# Reshaping a nanobody's interface with YerC/YecD

The target is the bacterial TrpR-related protein YerC/YecD: MSKLKSDVNDLLFESILKLETLEDAYDFFEDLLTMKEIEAMSQRILAAKRLIEGKTYDQITEETKISSTTLSRVSTCVRYGTGGYKKVLSKTSK

The starting binder is a 124-residue nanobody: EVQLVESGGGVVQPGRSLRLSCAASGFTFSKYEMHWVRQAPGKGLEWIGNILQDGETFYNPSLKSLVTISRDDSTNTLYLQMNSLRAEDTAIYYCARADLQLYSGGKFGGFDYWGKGTLVTVSS

This is the structural model for those sequences.
Amino acid sequence: MSKLKSDVNDLLFESILKLETLEDAYDFFEDLLTMKEIEAMSQRILAAKRLIEGKTYDQITEETKISSTTLSRVSTCVRYGTGGYKKVLSKTSK
Amino acid sequence: EVQLVESGGGVVQPGRSLRLSCAASGFTFSKYEMHWVRQAPGKGLEWIGNILQDGETFYNPSLKSLVTISRDDSTNTLYLQMNSLRAEDTAIYYCARADLQLYSGGKFGGFDYWGKGTLVTVSS
Repeated sequence: MSKLKSDVNDLLFESILKLETLEDAYDFFEDLLTMKEIEAMSQRILAAKRLIEGKTYDQITEETKISSTTLSRVSTCVRYGTGGYKKVLSKTSK
Repeated sequence: EVQLVESGGGVVQPGRSLRLSCAASGFTFSKYEMHWVRQAPGKGLEWIGNILQDGETFYNPSLKSLVTISRDDSTNTLYLQMNSLRAEDTAIYYCARADLQLYSGGKFGGFDYWGKGTLVTVSS
């Protein structure tokens, strides 16, 4: 986390922290990102959520159509990363 | 049968470099993410890093500047390059295969095959 710290990156993350509603998030990310980028991020978030729930790789790939390499990347981050997925996804009501 | 055989361990002086190898057989090596894990005397397992099917690598942040993982799919070999070795790097070093299909949970869940390990002793 701290190695990415910069004024430009802070602007991005502080902007994200100002979002208050799901509609705000849709509006902001539709302007900021391409549809392909949104799809990729959504796929990674769902995969991370299912991994935290204890789903198997096969169950996740059947549900999400995520590639095995992308799932490996997400799994690495859930298991060995900063804990960011767990911190955010444990706060959701879904 | 799946086999993973580590080699290249031994006694090495502090500050030196060492390259470990893991020879894989009995499976399609290129289809699996591979990991390096170590266990210091009297300690638990410590994840060193992995290398994915496409060659992308991830490292334990505490070791990131000291290690490099690579793979050679043409020879079914996984490598761990370690630099600037310290006494605290004394450990048994294992390579492990992660099974992408059915297993999840914990740091080492889904590691279905492990080598027997190779001992690295960093000693003056």

The site is largely helical. The binder's CDR2 lies against target T69, S72, R73 and T76, while CDR3 reaches target Y57, D58, R79 and Y80. Binder E33 in CDR1 hydrogen-bonds to target S72, and binder H35 and framework W47 rest against target Y80. Numbering is sequential along each chain and follows no antibody scheme.

All structures here, and all gains, losses and ties, are computed rather than measured. Each design is built on and compared with the template, the best binder so far.

## Design 1: L100W

Carrying L100W, the binder is predicted to interact more weakly than the template. In CDR3, leucine rests against target Y57, and tryptophan keeps that contact while reaching target R79. The added contact does not explain the loss, and leucine stays.

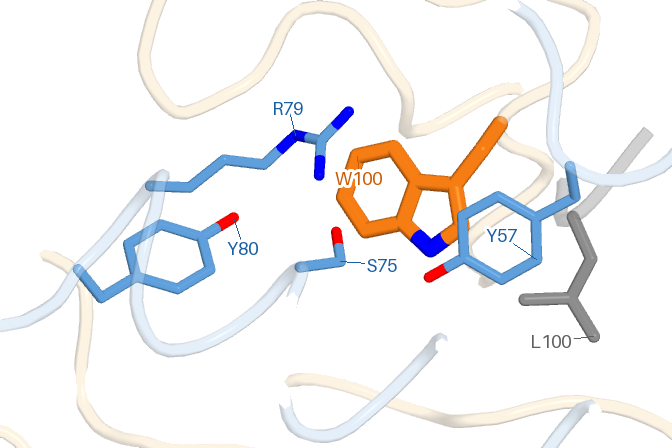
L100W near target Y57, S75, R79 and Y80, with the old binder laid onto the new pose, the old side chain gray, the new one orange and target residues blue. These views use one predicted model apiece and draw its polar contacts as dashes; only those that persist from model to model count as bonds in the text.

## Design 2: Q53M + L100I

Here's what Q53M + L100I does: it leaves predicted affinity about the same. In CDR2, methionine settles against target S68 and T69, which glutamine only grazes, while isoleucine adds target L71 to the Y57 contact. Binder H35 loses target Y80, however, so gains and losses may cancel. Neither change is kept.

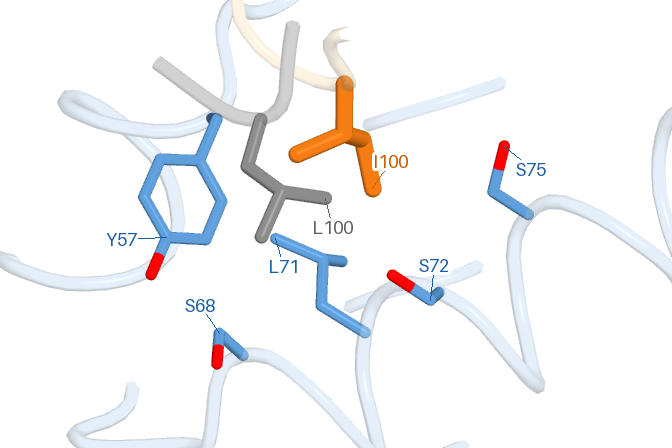
L100I beside target Y57, S68, L71 and S72.

## Design 3: L102G + Y103T

Modelled engagement of the target by the L102G + Y103T variant intensifies. Of these CDR3 residues, only the old tyrosine even brushes the target, at T56 and Y57. The gains appear elsewhere: binder E33 packs against target S72, and binder Q53 meets target T69 and hydrogen-bonds to S72. Smaller side chains may let the binder seat differently, though neither change can be credited alone. This becomes the template.

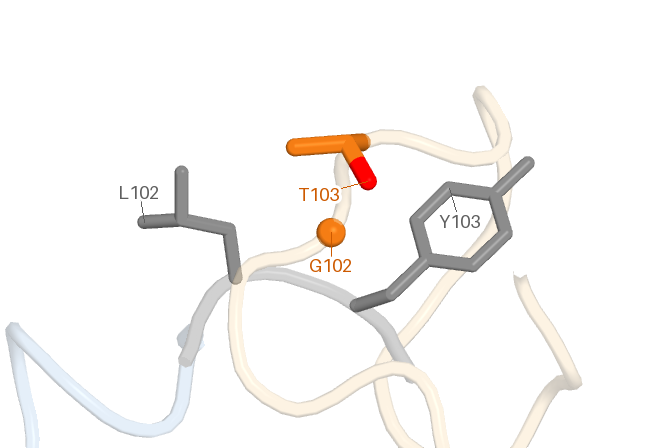
L102G + Y103T, with the old binder laid onto the new pose and no target residue close enough to draw.

## Design 4: L100W

With L100W, the binder forms a stronger predicted interaction than the template. Leucine already has packing and a backbone-to-backbone hydrogen bond with target Y57. Tryptophan extends the backbone bonding to target D58 and the packing to S68, although binder Q53 slips off target T69.

The same change loses in design 1, so its value depends on the surrounding loop, which may now position the broad indole ring better. W100 is carried forward.

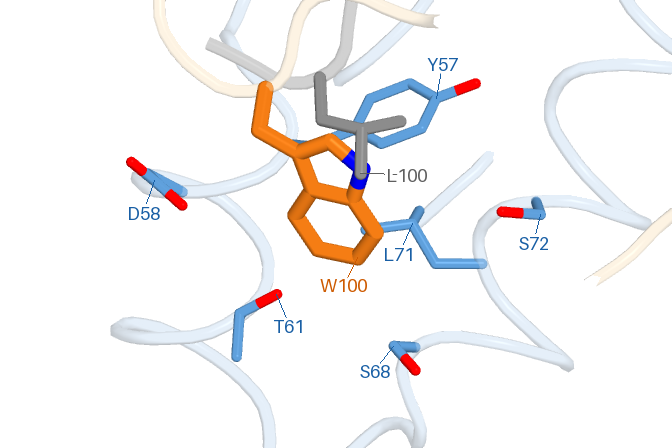
L100W among target Y57, D58, T61 and S68.

## Design 5: N50S

Here's what N50S does: it sharply lowers predicted affinity. The CDR2 asparagine hydrogen-bonds to target T76, whereas serine hardly reaches it. Serine is also polar, but is probably too short to preserve the bond. N50 stays.

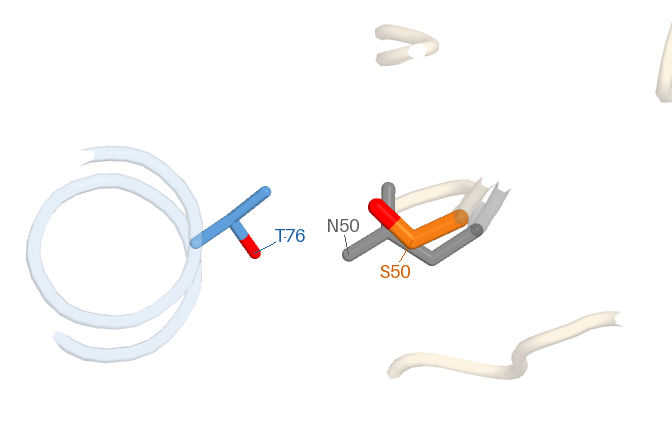
N50S opposite target T76.

## Design 6: W100L + G110S

Computed engagement by the W100L + G110S variant wanes steeply. In CDR3, serine gains a hydrogen bond to target R79, which glycine only skims. Leucine, though, gives up target S68 and the backbone bond to Y57. Design 4 suggests that removing tryptophan accounts for at least part of the loss. The template stands.

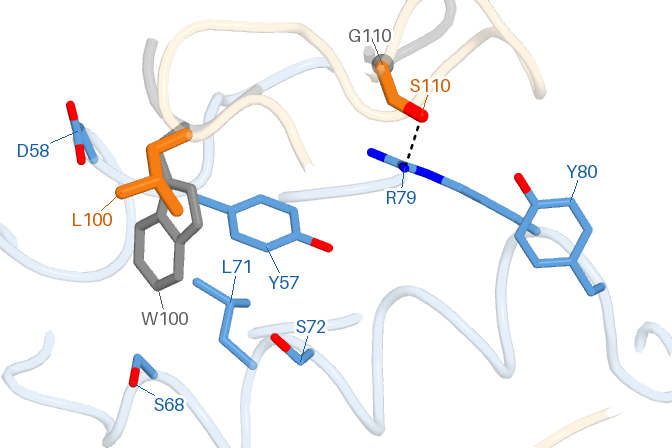
W100L + G110S with target Y57, D58, S68 and R79.

## Design 7: W100A + G110F

Carrying W100A + G110F, the binder is expected to interact far more weakly than the template. Phenylalanine lies against target R79, but alanine retains only faint contact with target Y57 and D58. Even the backbone bonds disappear, suggesting that a bulky side chain helps hold this stretch of CDR3 in place. Both changes are dropped.

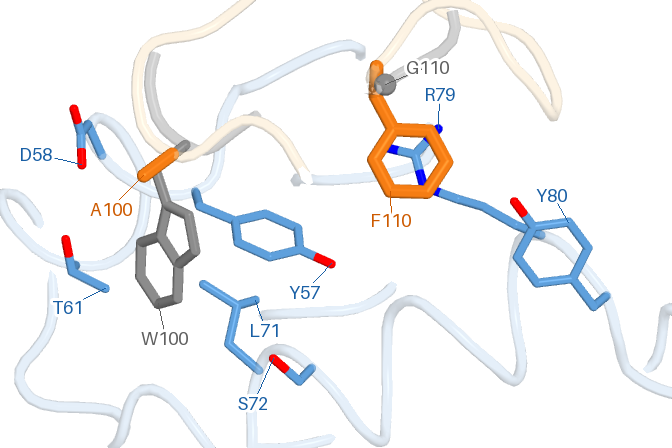
W100A + G110F with target Y57, D58, R79 and Y80.

## Design 8: N50T + K107I

Here's what N50T + K107I does: it lowers computed affinity. Threonine touches target T76 without asparagine's hydrogen bond. In CDR3, isoleucine loses the packing and backbone hydrogen bond that lysine makes with target Y80. Either loss could matter, and neither change is kept.

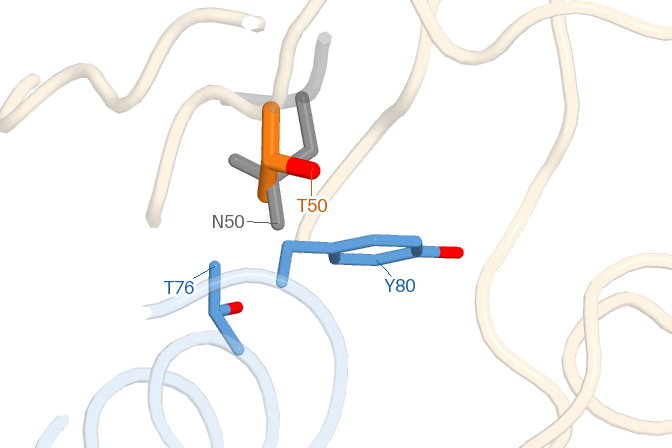
N50T near target T76 and Y80.

## Design 9: Q53T + S104Y

Predicted engagement by the Q53T + S104Y variant falls sharply. In CDR3, tyrosine replaces a serine with no steady contact, lying against target L51, V78 and R79 and hydrogen-bonding to K86. Meanwhile, the shorter threonine loses glutamine's hydrogen bonds to target S72 and the S68 backbone, and binder E33 loses its packing on target S72. Those losses may outweigh the new patch, but the changes are not tested separately. The template is unchanged.

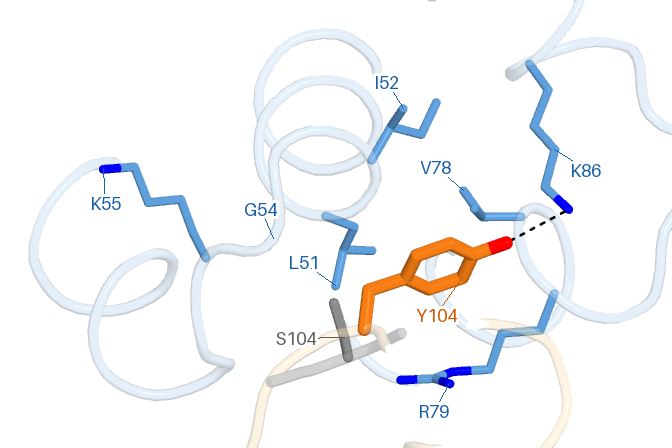
S104Y among target L51, V78, R79 and K86.

## Design 10: W100L + Q101M

With W100L + Q101M, the modelled interaction is far weaker than the template's. In CDR3, methionine packs against target D58, which glutamine only brushes, but offers its charge no partner. Leucine still touches target Y57, yet the backbone bonds and S68 contact vanish, as does binder E33's hydrogen bond to target Y57. Disruption of this network plausibly explains the loss, and the pair is discarded.

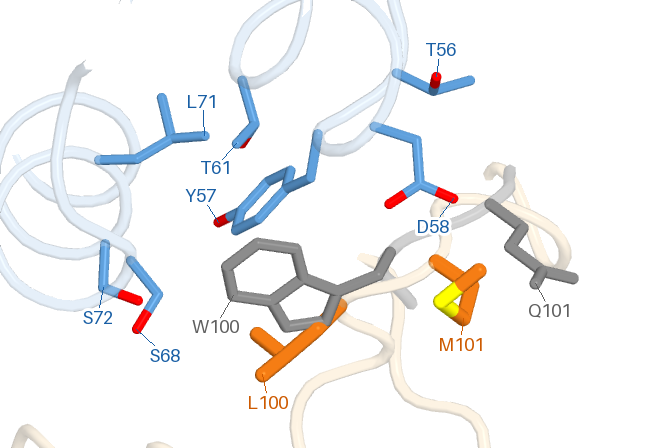
W100L + Q101M beside target T56, Y57, D58 and S68.

## Design 11: G102Y + G105F

Here's what G102Y + G105F does: it greatly reduces predicted affinity. Tyrosine finds no steady partner, phenylalanine gains target L51, and binder G106 adds a backbone hydrogen bond to target R79. These contacts do not explain the drop. CDR3 may need backbone shapes that glycine adopts more easily, and both glycines stay.

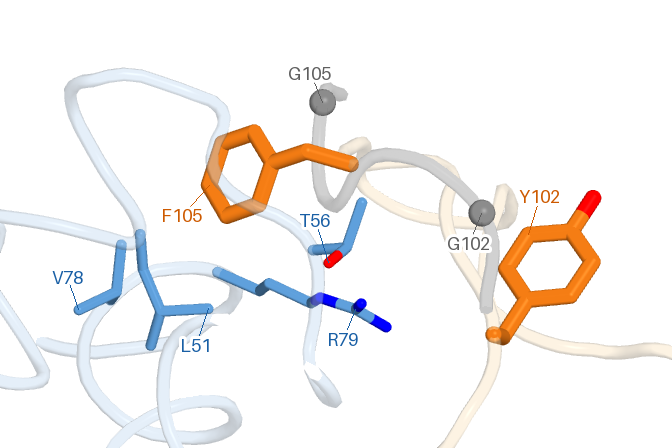
G102Y + G105F with target L51, T56, V78 and R79.

## Design 12: T103Q

Modelled engagement by the T103Q variant weakens greatly. Threonine only grazes target G54 and R79, and glutamine makes no lasting contact, so direct interactions explain little. Threonine's compact, branched side chain may support the shape of CDR3. T103 is retained.

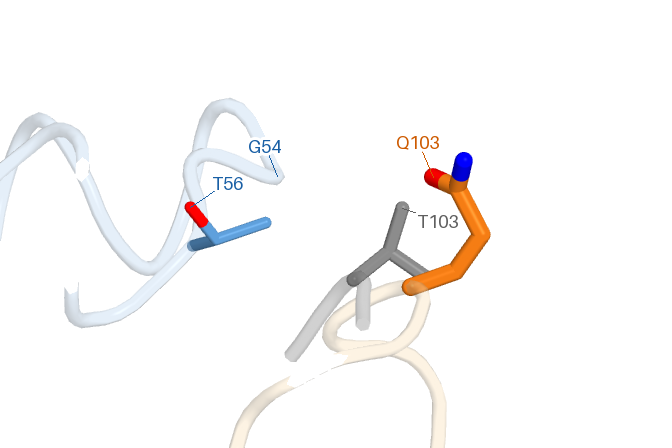
T103Q near target G54 and T56.

## Design 13: E56Y

Carrying E56Y, the binder is predicted to interact far more weakly than the template. The CDR2 glutamate forms a salt bridge with target R73, which neutral tyrosine cannot replace. That is a plausible cause, but the variant cannot be placed reliably on the target, so its contacts are uncertain. E56 stays.

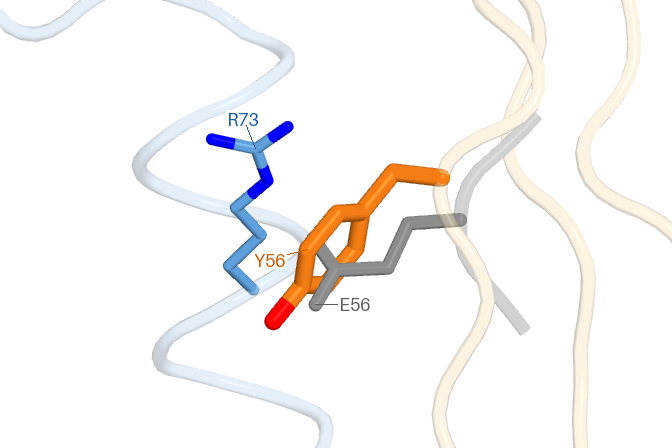
E56Y with target R73.

## Design 14: G110E

Here's what G110E does: it keeps predicted affinity roughly level. Where glycine makes little contact, glutamate packs against target R79 and Y80, forming a salt bridge with the former and a hydrogen bond with the latter. The cost of stripping water from the charges may offset these gains. The change is not adopted.

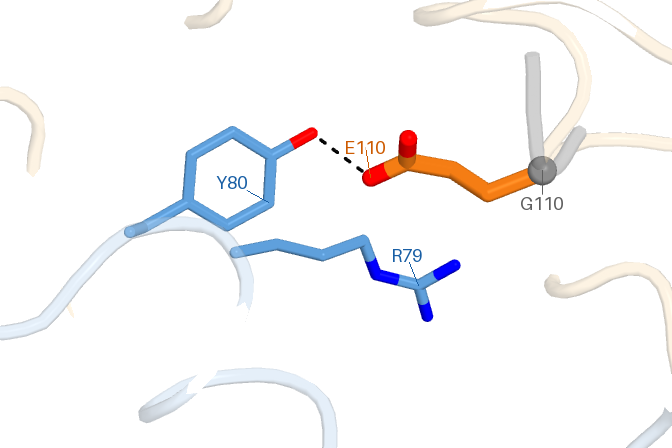
G110E beside target R79 and Y80.

## Design 15: Q101K + S104W

Predicted engagement by the Q101K + S104W variant strengthens. Lysine turns a glancing contact with target D58 into a salt bridge. Tryptophan covers target L51, V78 and R79, where aliphatic side chains and arginine's long stem suit an aromatic ring. Tyrosine reaches the same patch in design 9, but here binder Q53 is retained. Either change may drive the gain, and both enter the template.

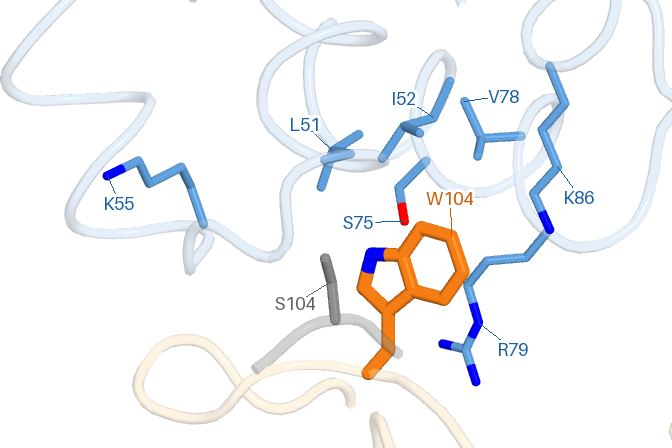
S104W among target L51, I52, V78 and R79.

## Design 16: W100I + K101D

With W100I + K101D, the computed interaction is far weaker than the template's. Isoleucine keeps the backbone bonds but loses packing against target D58 and S68. Aspartate puts a negative charge beside target D58, probably turning attraction into repulsion. Binder Q53 also loses its bond to the target's S68 backbone, and binder W104 loses target L51. Neither change is kept.

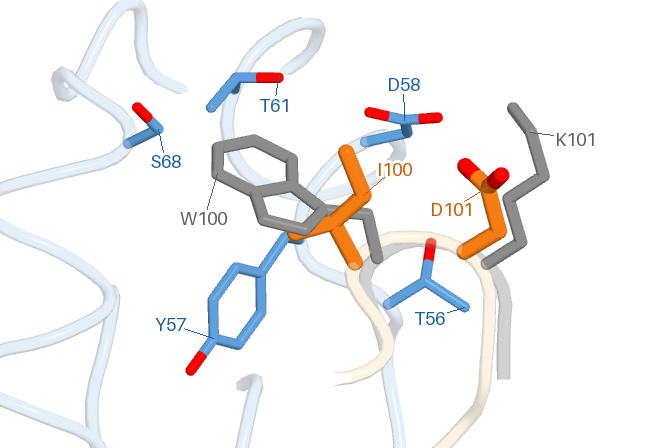
W100I + K101D beside target Y57, D58 and S68.

## What this target wants from a binder

The best binder is design 15, which carries L100W + Q101K + L102G + Y103T + S104W. It is predicted to bind far better than the start, and its interface is modelled with confidence.

Its sequence is: EVQLVESGGGVVQPGRSLRLSCAASGFTFSKYEMHWVRQAPGKGLEWIGNILQDGETFYNPSLKSLVTISRDDSTNTLYLQMNSLRAEDTAIYYCARADWKGTWGGKFGGFDYWGKGTLVTVSS

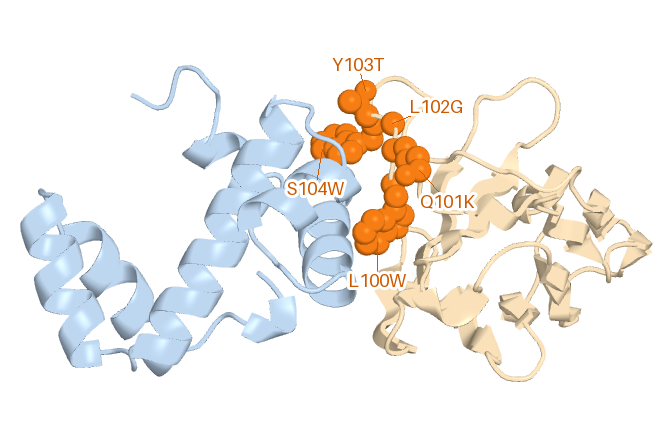
The whole final complex, with the target pale blue, the binder pale orange and side chains that differ from the start as orange spheres.

The predictions favor a polar core of well-matched side chains: binder N50 bonding to target T76, Q53 to target S68 and S72, E33 to target Y57 and S72, and acidic E56 paired with target R73. Around it, binder L52 and F58 pack against target R73, and binder W47 against target Y80.

In CDR3, they favor tryptophan at 100 against target Y57, D58 and S68, provided the loop carries small residues such as G102 and T103. They also favor, as a pair, a positive side chain at 101 facing target D58 and a large aromatic at 104 over target L51, V78 and R79.

They argue against shrinking binder W100, shortening N50, replacing E56 with tyrosine or lengthening T103 to glutamine. Paired changes also caution against an acid at 101 and aromatics in place of G102 and G105. New contacts alone do not ensure better predicted binding, especially when existing hydrogen bonds are lost along the way.